Redesigning a minibinder against a Paenibacillus DUF2513 protein

Our target is a DUF2513 domain-containing protein from Paenibacillus.

Target sequence: MKRDMEVIIETLKFIEENNENNPKLVIKLDNQEFGLVQYNVGLMFEHGLIHATPVKVSGSRVVEYLVKGLTWEGHEFLDSVRNDNVLEKAKSLAKEKGSKLFDLPFEIIKGLAVKAAQSYFLG

Starting minibinder: MTEEELDEIFFQLKIELKFTFLQGVNPLVNKYGGLSDEEQDRIIIDGFQIIDDTANAMEQKVLKIMRGQ

The two are predicted to dock like this:
Amino acid sequence: MKRDMEVIIETLKFIEENNENNPKLVIKLDNQEFGLVQYNVGLMFEHGLIHATPVKVSGSRVVEYLVKGLTWEGHEFLDSVRNDNVLEKAKSLAKEKGSKLFDLPFEIIKGLAVKAAQSYFLG
Amino acid sequence: MTEEELDEIFFQLKIELKFTFLQGVNPLVNKYGGLSDEEQDRIIIDGFQIIDDTANAMEQKVLKIMRGQ
């Protein structure tokens, strides 16, 4: 299974929309395979984008996560990429270097998103 | 129907049961704040184990029927 930035962003939006009335969430996305979603939620937890507890249930096919909210970093990243103009600019910056934005290391994705936001709002 | 198709059906059933279970539990957690975060997690994880065990037992009953047992 691979890191999927579309799954990650969709998951961040899902958490933001549902967490107020659902203090414990399992992430299920209608158009995404469940195992792929849980794999990416695990990466988000490890990287500090979300508050979560790993669920270790005997005989389970996949590791699941009880998601409890976005971290500060999770909010900041989501805010950087939710604006279509900022995201389009970040994709353009990656393309200038012959790269697809979402194929880059996450630290570089964050850096380009911040740079794009600064250009859009401050320039 | 193959046994692999049955296994996938019960895998999806377990996911739906856990989602529905959380929808029922979340209002109680919000309303009755006498449990710690850890205690709430334990209840939910134990519930997930019960769901998996129950669905697995149901699947075994269906497998016996399919195998003529």
């Amino acid at each position: 299974m691979k890191r999927d930035m579309e799954v990650i962003i969709e998951t961040l939006k899902f958490i933001e929309e549902n967490n107020e009335n659902n203090p414990k969430l399992v992430i299920k996305l209608d158009n995404q395979e469940f195992g792929l979603v849980q794999y990416n939620v695990g990466l988000m937890f490890e990287h500090g984008l979300i508050h979560a507890t790993p669920v270790k249930v005997s005989g389970s096919r996949v590791v699941e996560y009880l998601v409890k909210g976005l971290t500060w970093e999770g909010h900041e990243f989501l805010d950087s990429v939710r604006n279509d103009n900022v995201l389009e600019k970040a994709k353009s910056l990656a393309k200038e270097k012959g790269s697809k934005l979402f194929d880059l290391p996450f630290e570089i994705i964050k850096g380009l998103a911040v740079k794009a936001a600064q250009s859009y709002f401050l320039g | 129907m193959t046994e692999e198709e049955l296994d996938e059906i019960f895998f999806q059933l377990k996911i739906e049961l856990k989602f529905t279970f959380l929808q029922g539990v979340n209002p109680l957690v919000n309303k009755y704040g006498g449990l710690s975060d850890e205690e709430q997690d334990r209840i939910i994880i134990d519930g997930f184990q019960i769901i998996d065990d129950t669905a697995n037992a149901m699947e075994q009953k269906v497998l016996k029927i399919m195998r003529g047992q």

Every structure and every effect on binding here is a computer prediction rather than a measurement.

We begin with I45M. I45, on the binder's second helix, rests against V55 in a target strand. It seems that this swap, placed in the starting design, is very unfavorable to predicted binding. Methionine reaches the target's L66 as well as V55, but the pose shifts, and the binder's Q40 loses its hydrogen bond to target K24. The longer chain may disturb a snug fit.

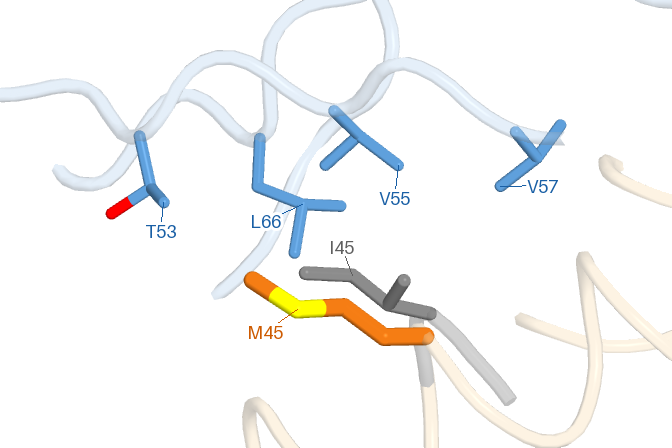
I45M beside target T53, V55, V57 and L66, with the old side chain gray, the new one orange and target residues blue. Dashes in these pictures mark polar contacts in a single prediction; the text counts only contacts that most of the models share.

Trial two is F11W+Q40L. F11, on the first helix, lies against the target's F34 and R61, while Q40, on the second, hydrogen-bonds to its K24. The prediction: a far worse binder. The model cannot place it reliably. Tryptophan adds bulk and leucine's side chain cannot hydrogen-bond, but we can't separate their effects.

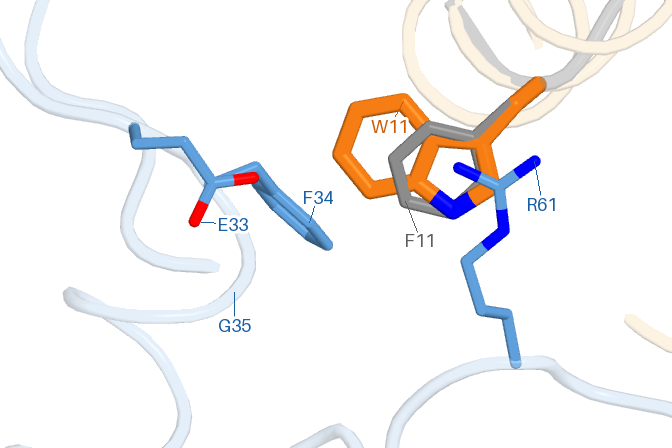
F11W near target F34 and R61, laid onto the earlier pose.

Next comes D7E+D41S. D7, on the first helix, forms a salt bridge with target R61. D41, on the second, bridges the target's K24 and K68, hydrogen-bonds to T53 and touches L66. This variant's predicted grip is far looser than before, with no dependable pose. Glutamate keeps its predecessor's charge while serine does not, so we might suspect D41S, without proof.

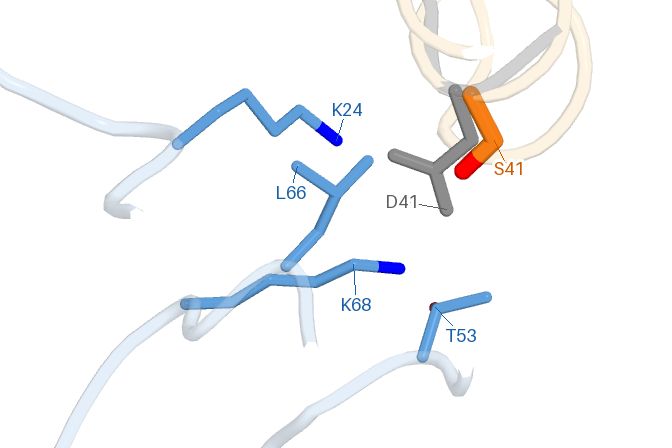
D41S among target K24, T53, L66 and K68, laid onto the earlier pose.

Trial four, F11D, replaces the ring lying against target F34 and R61. It seems this swap is inconsequential for predicted binding. Aspartate gives up F34 but forms a salt bridge with R61, while the binder's E8 loses its own bridge to that arginine. The gains and losses may roughly cancel. We keep the starting design.

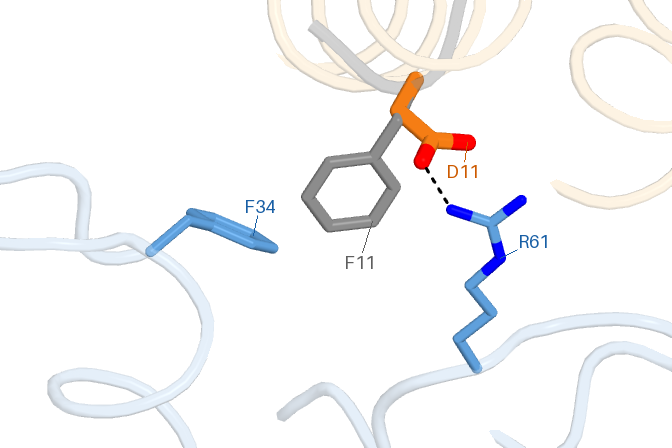
F11D beside target F34 and R61.

Now take Q40N+F48Y. Q40 hydrogen-bonds to target K24, and F48, further along the second helix, sits against the target's V26 and L66. The prediction: a worse binder. The shorter asparagine only grazes K24, and tyrosine touches V55 and L66, leaving V26. Either the shorter reach or a hydroxyl among hydrophobic neighbors could be responsible.

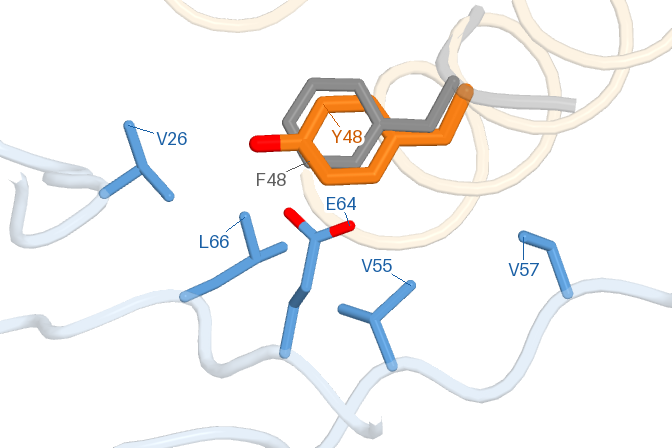
F48Y with target V26, V55, V57, E64 and L66.

Trial six is D41W, at the aspartate that engages the target's K24, K68, T53 and L66. The modelled grip is far looser than before, and the binder's placement is uncertain. With just one swap, we can assign the loss to this position. A large, neutral ring is probably a poor substitute for a small acid between lysines.

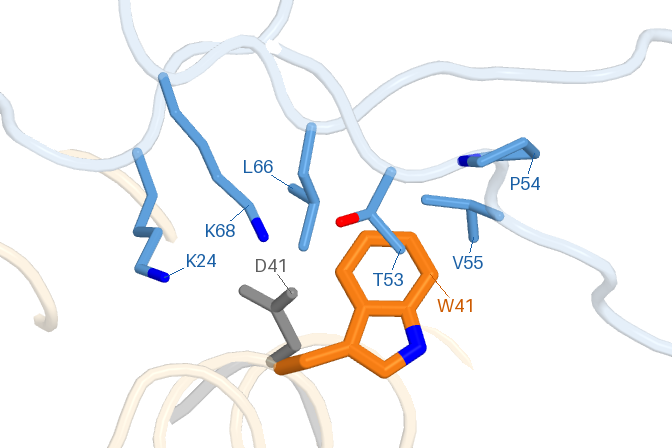
D41W among target K24, T53, L66 and K68, laid onto the earlier pose.

Then we have F11L+D41G, changing the ring against target F34 and R61 and that same aspartate. It seems the pair is strongly unfavorable to predicted binding. No trustworthy pose emerges. Glycine can destabilize a helix, and F11L may contribute, but serine, tryptophan and glycine at 41 all remove the negative charge, which is the simplest shared explanation.

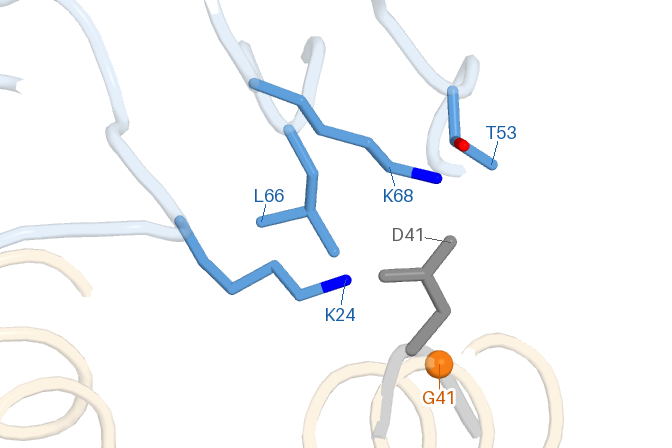
D41G among target K24, T53, L66 and K68, laid onto the earlier pose.

Trial eight is K18Y+I45W. K18, on the first helix, makes a salt bridge with E64 in a target strand, and I45 rests against target V55. The prediction: a much worse binder, whose position the model cannot settle. Crowding at 45 would agree with the methionine result, though losing the charge that complements E64 could matter too.

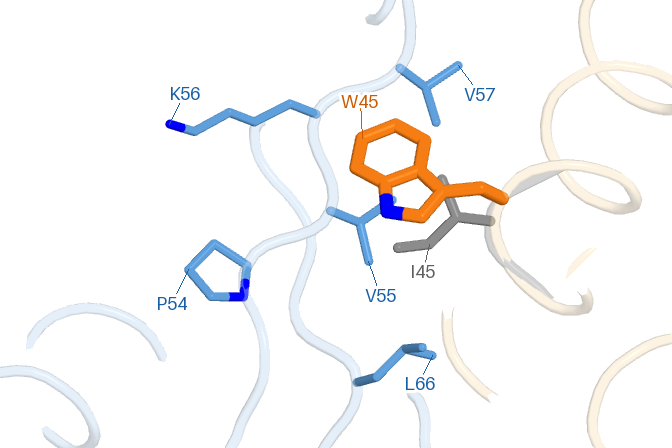
I45W near target V55, V57 and L66, laid onto the earlier pose.

In trial nine, F11D+E16Q, we change the ring against target F34 and R61 along with E16, a first-helix residue salt-bridged to target K28. The predicted grip is looser than before. Neither new residue holds a lasting contact, and the binder's D7 and E8 both let go of R61. Since F11D alone made little difference, neutralizing position 16 probably hurts, at least in this combination.

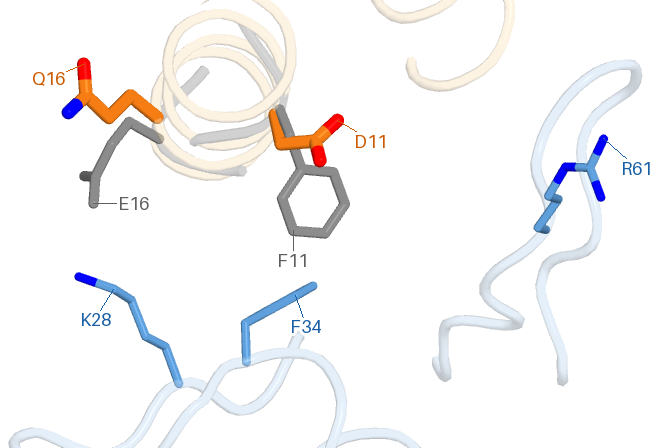
F11D+E16Q with target K28, F34 and R61.

Trial ten is I9F+D52E. I9, on the first helix, has no consistent contact with the target, while D52, on the second, touches V57 in a target loop. It seems that this pair, placed in the running best, is favorable to predicted binding. F9 also stays clear of the target, but E52 reaches S60 as well as V57. Glutamate's extra length is a plausible reason, though F9 could act indirectly. We carry both forward.

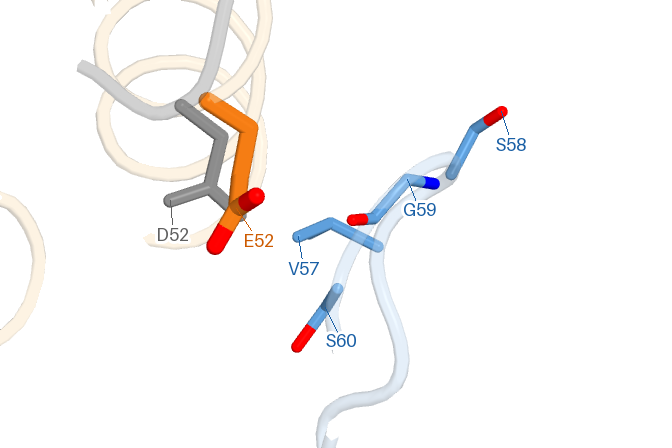
D52E beside target V57, S58, G59 and S60.

On that design we try Q40E+Q49M. Q40 hydrogen-bonds to target K24. Q49, on the second helix, touches the target's V57 and S58 and hydrogen-bonds to the S58 backbone. The prediction: a worse binder. E40 gains a salt bridge to K24, but M49 keeps only V57. Losing the polar link to that loop may outweigh the new bridge, although neither swap is tested alone.

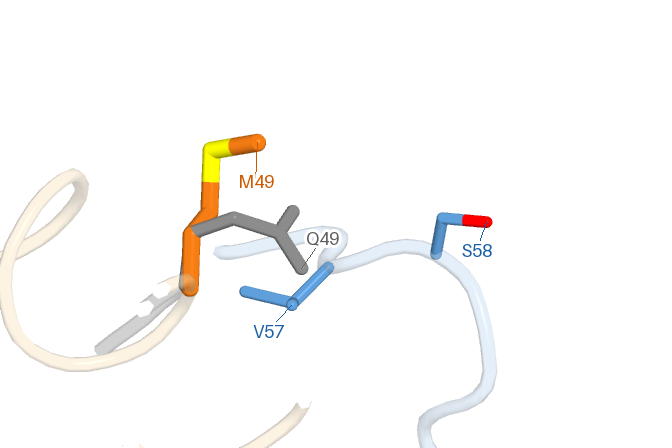
Q49M beside target V57 and S58.

Trial twelve is F19L. In the running best, F19, on the first helix, only brushes the target's V26 and K28. This variant's predicted grip is tighter than before. Leucine settles against both, so the smaller, branched side chain apparently fits this loop better than a flat ring. L19 joins the running best.

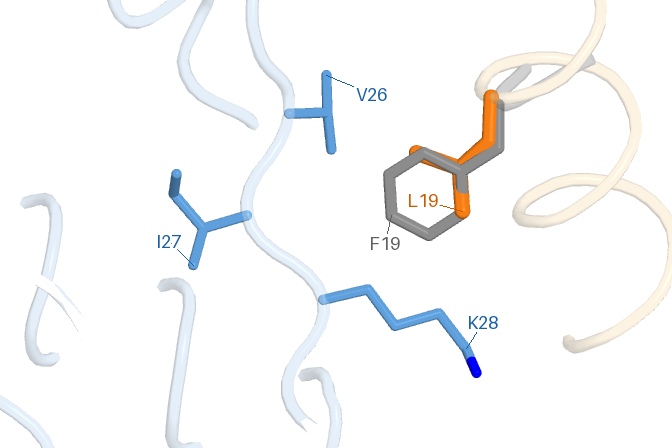
F19L beside target V26, I27 and K28.

Next is E16D+P27K, both on the first helix. E16 forms a salt bridge with target K28, and P27 makes no regular target contact. It seems this pair is favorable to predicted binding. Yet D16 hardly reaches K28, and K27 finds no steady partner. Nearby, the binder's L22 gains target K24 and L25, and its N30 hydrogen-bonds to the backbone of target N21. Removing a proline may let the helix sit better, while aspartate, unlike the earlier glutamine, preserves the charge near K28. Both swaps stay.

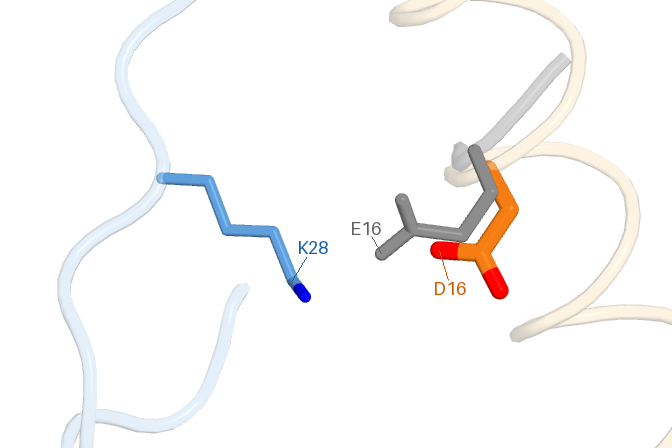
E16D beside target K28.

Trial fourteen is I15Y+Q40Y. I15, on the first helix, lies against the target's K28 and F34, and Q40 now simply rests against its K24. The prediction: a far worse binder. The tyrosines keep those neighbors, and Y40 adds target P23. But the binder's L22 loses contact with K24, D37 loses a backbone hydrogen bond to it, and N26 is no longer snug against target N22. One or both rings may be wedging that loop away.

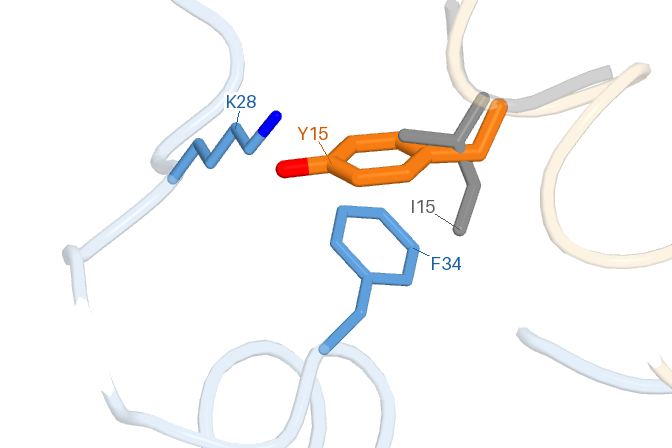
I15Y beside target K28 and F34.

Now consider N26S. N26, on the first helix, nestles against the target's N22 and P23, hydrogen-bonding to N22 and to the K24 backbone. The modelled grip is looser than before. Serine only skims the loop, and it is probably too short to make the bonds that asparagine's amide supplies.

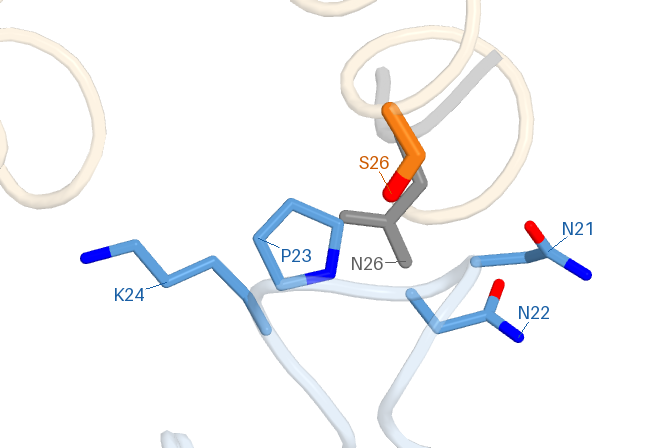
N26S beside target N21, N22, P23 and K24.

Trial sixteen, I15V, shortens the side chain lying against target K28 and F34. It seems this swap is inconsequential for predicted binding. Valine keeps F34 and loses K28, while the binder's F11 picks up F34, perhaps compensating. We keep isoleucine.

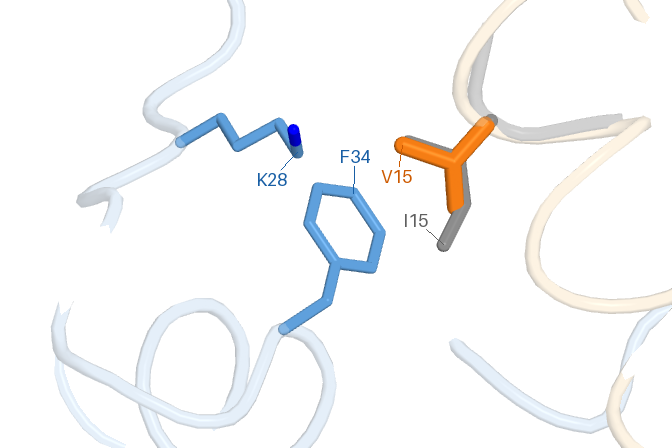
I15V beside target K28 and F34.

The best design overall therefore carries I9F+E16D+F19L+P27K+D52E. It is predicted to bind far better than the start, and the model is confident in its interface.

Final minibinder: MTEEELDEFFFQLKIDLKLTFLQGVNKLVNKYGGLSDEEQDRIIIDGFQIIEDTANAMEQKVLKIMRGQ

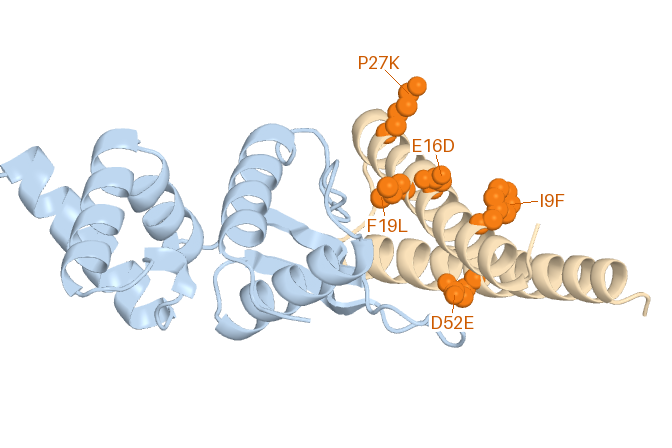
The whole final complex, with the target pale blue, the binder pale orange and side chains that differ from the start as orange spheres.

So what does this target want? The predictions favor acids facing its K24 and K68, supplied by the binder's D37 and D41, and every variant that replaces D41 fares far worse. Around them, they favor hydrophobic side chains that fit closely: the binder's L19, L22, I44, I45 and F48, covering target V26, V55 and L66. The target's loops appear to want polar groups with enough reach, with binder N26 serving N22 and K24, Q49 serving S58, and E52 serving S60. The favored design also pairs its D7 with target R61 and its K18 with target E64, and keeps an acid at 16 and no proline at 27, though those preferences rest on paired swaps.

Binder position 11 tolerates aspartate, and 15 tolerates valine. The predictions argue against lengthening I45, shortening N26 or neutralizing D41, and more tentatively against large rings at 15 or replacing Q40, which is only ever changed alongside another residue. Above all, they favor side chains that fit without disturbing the contacts around them.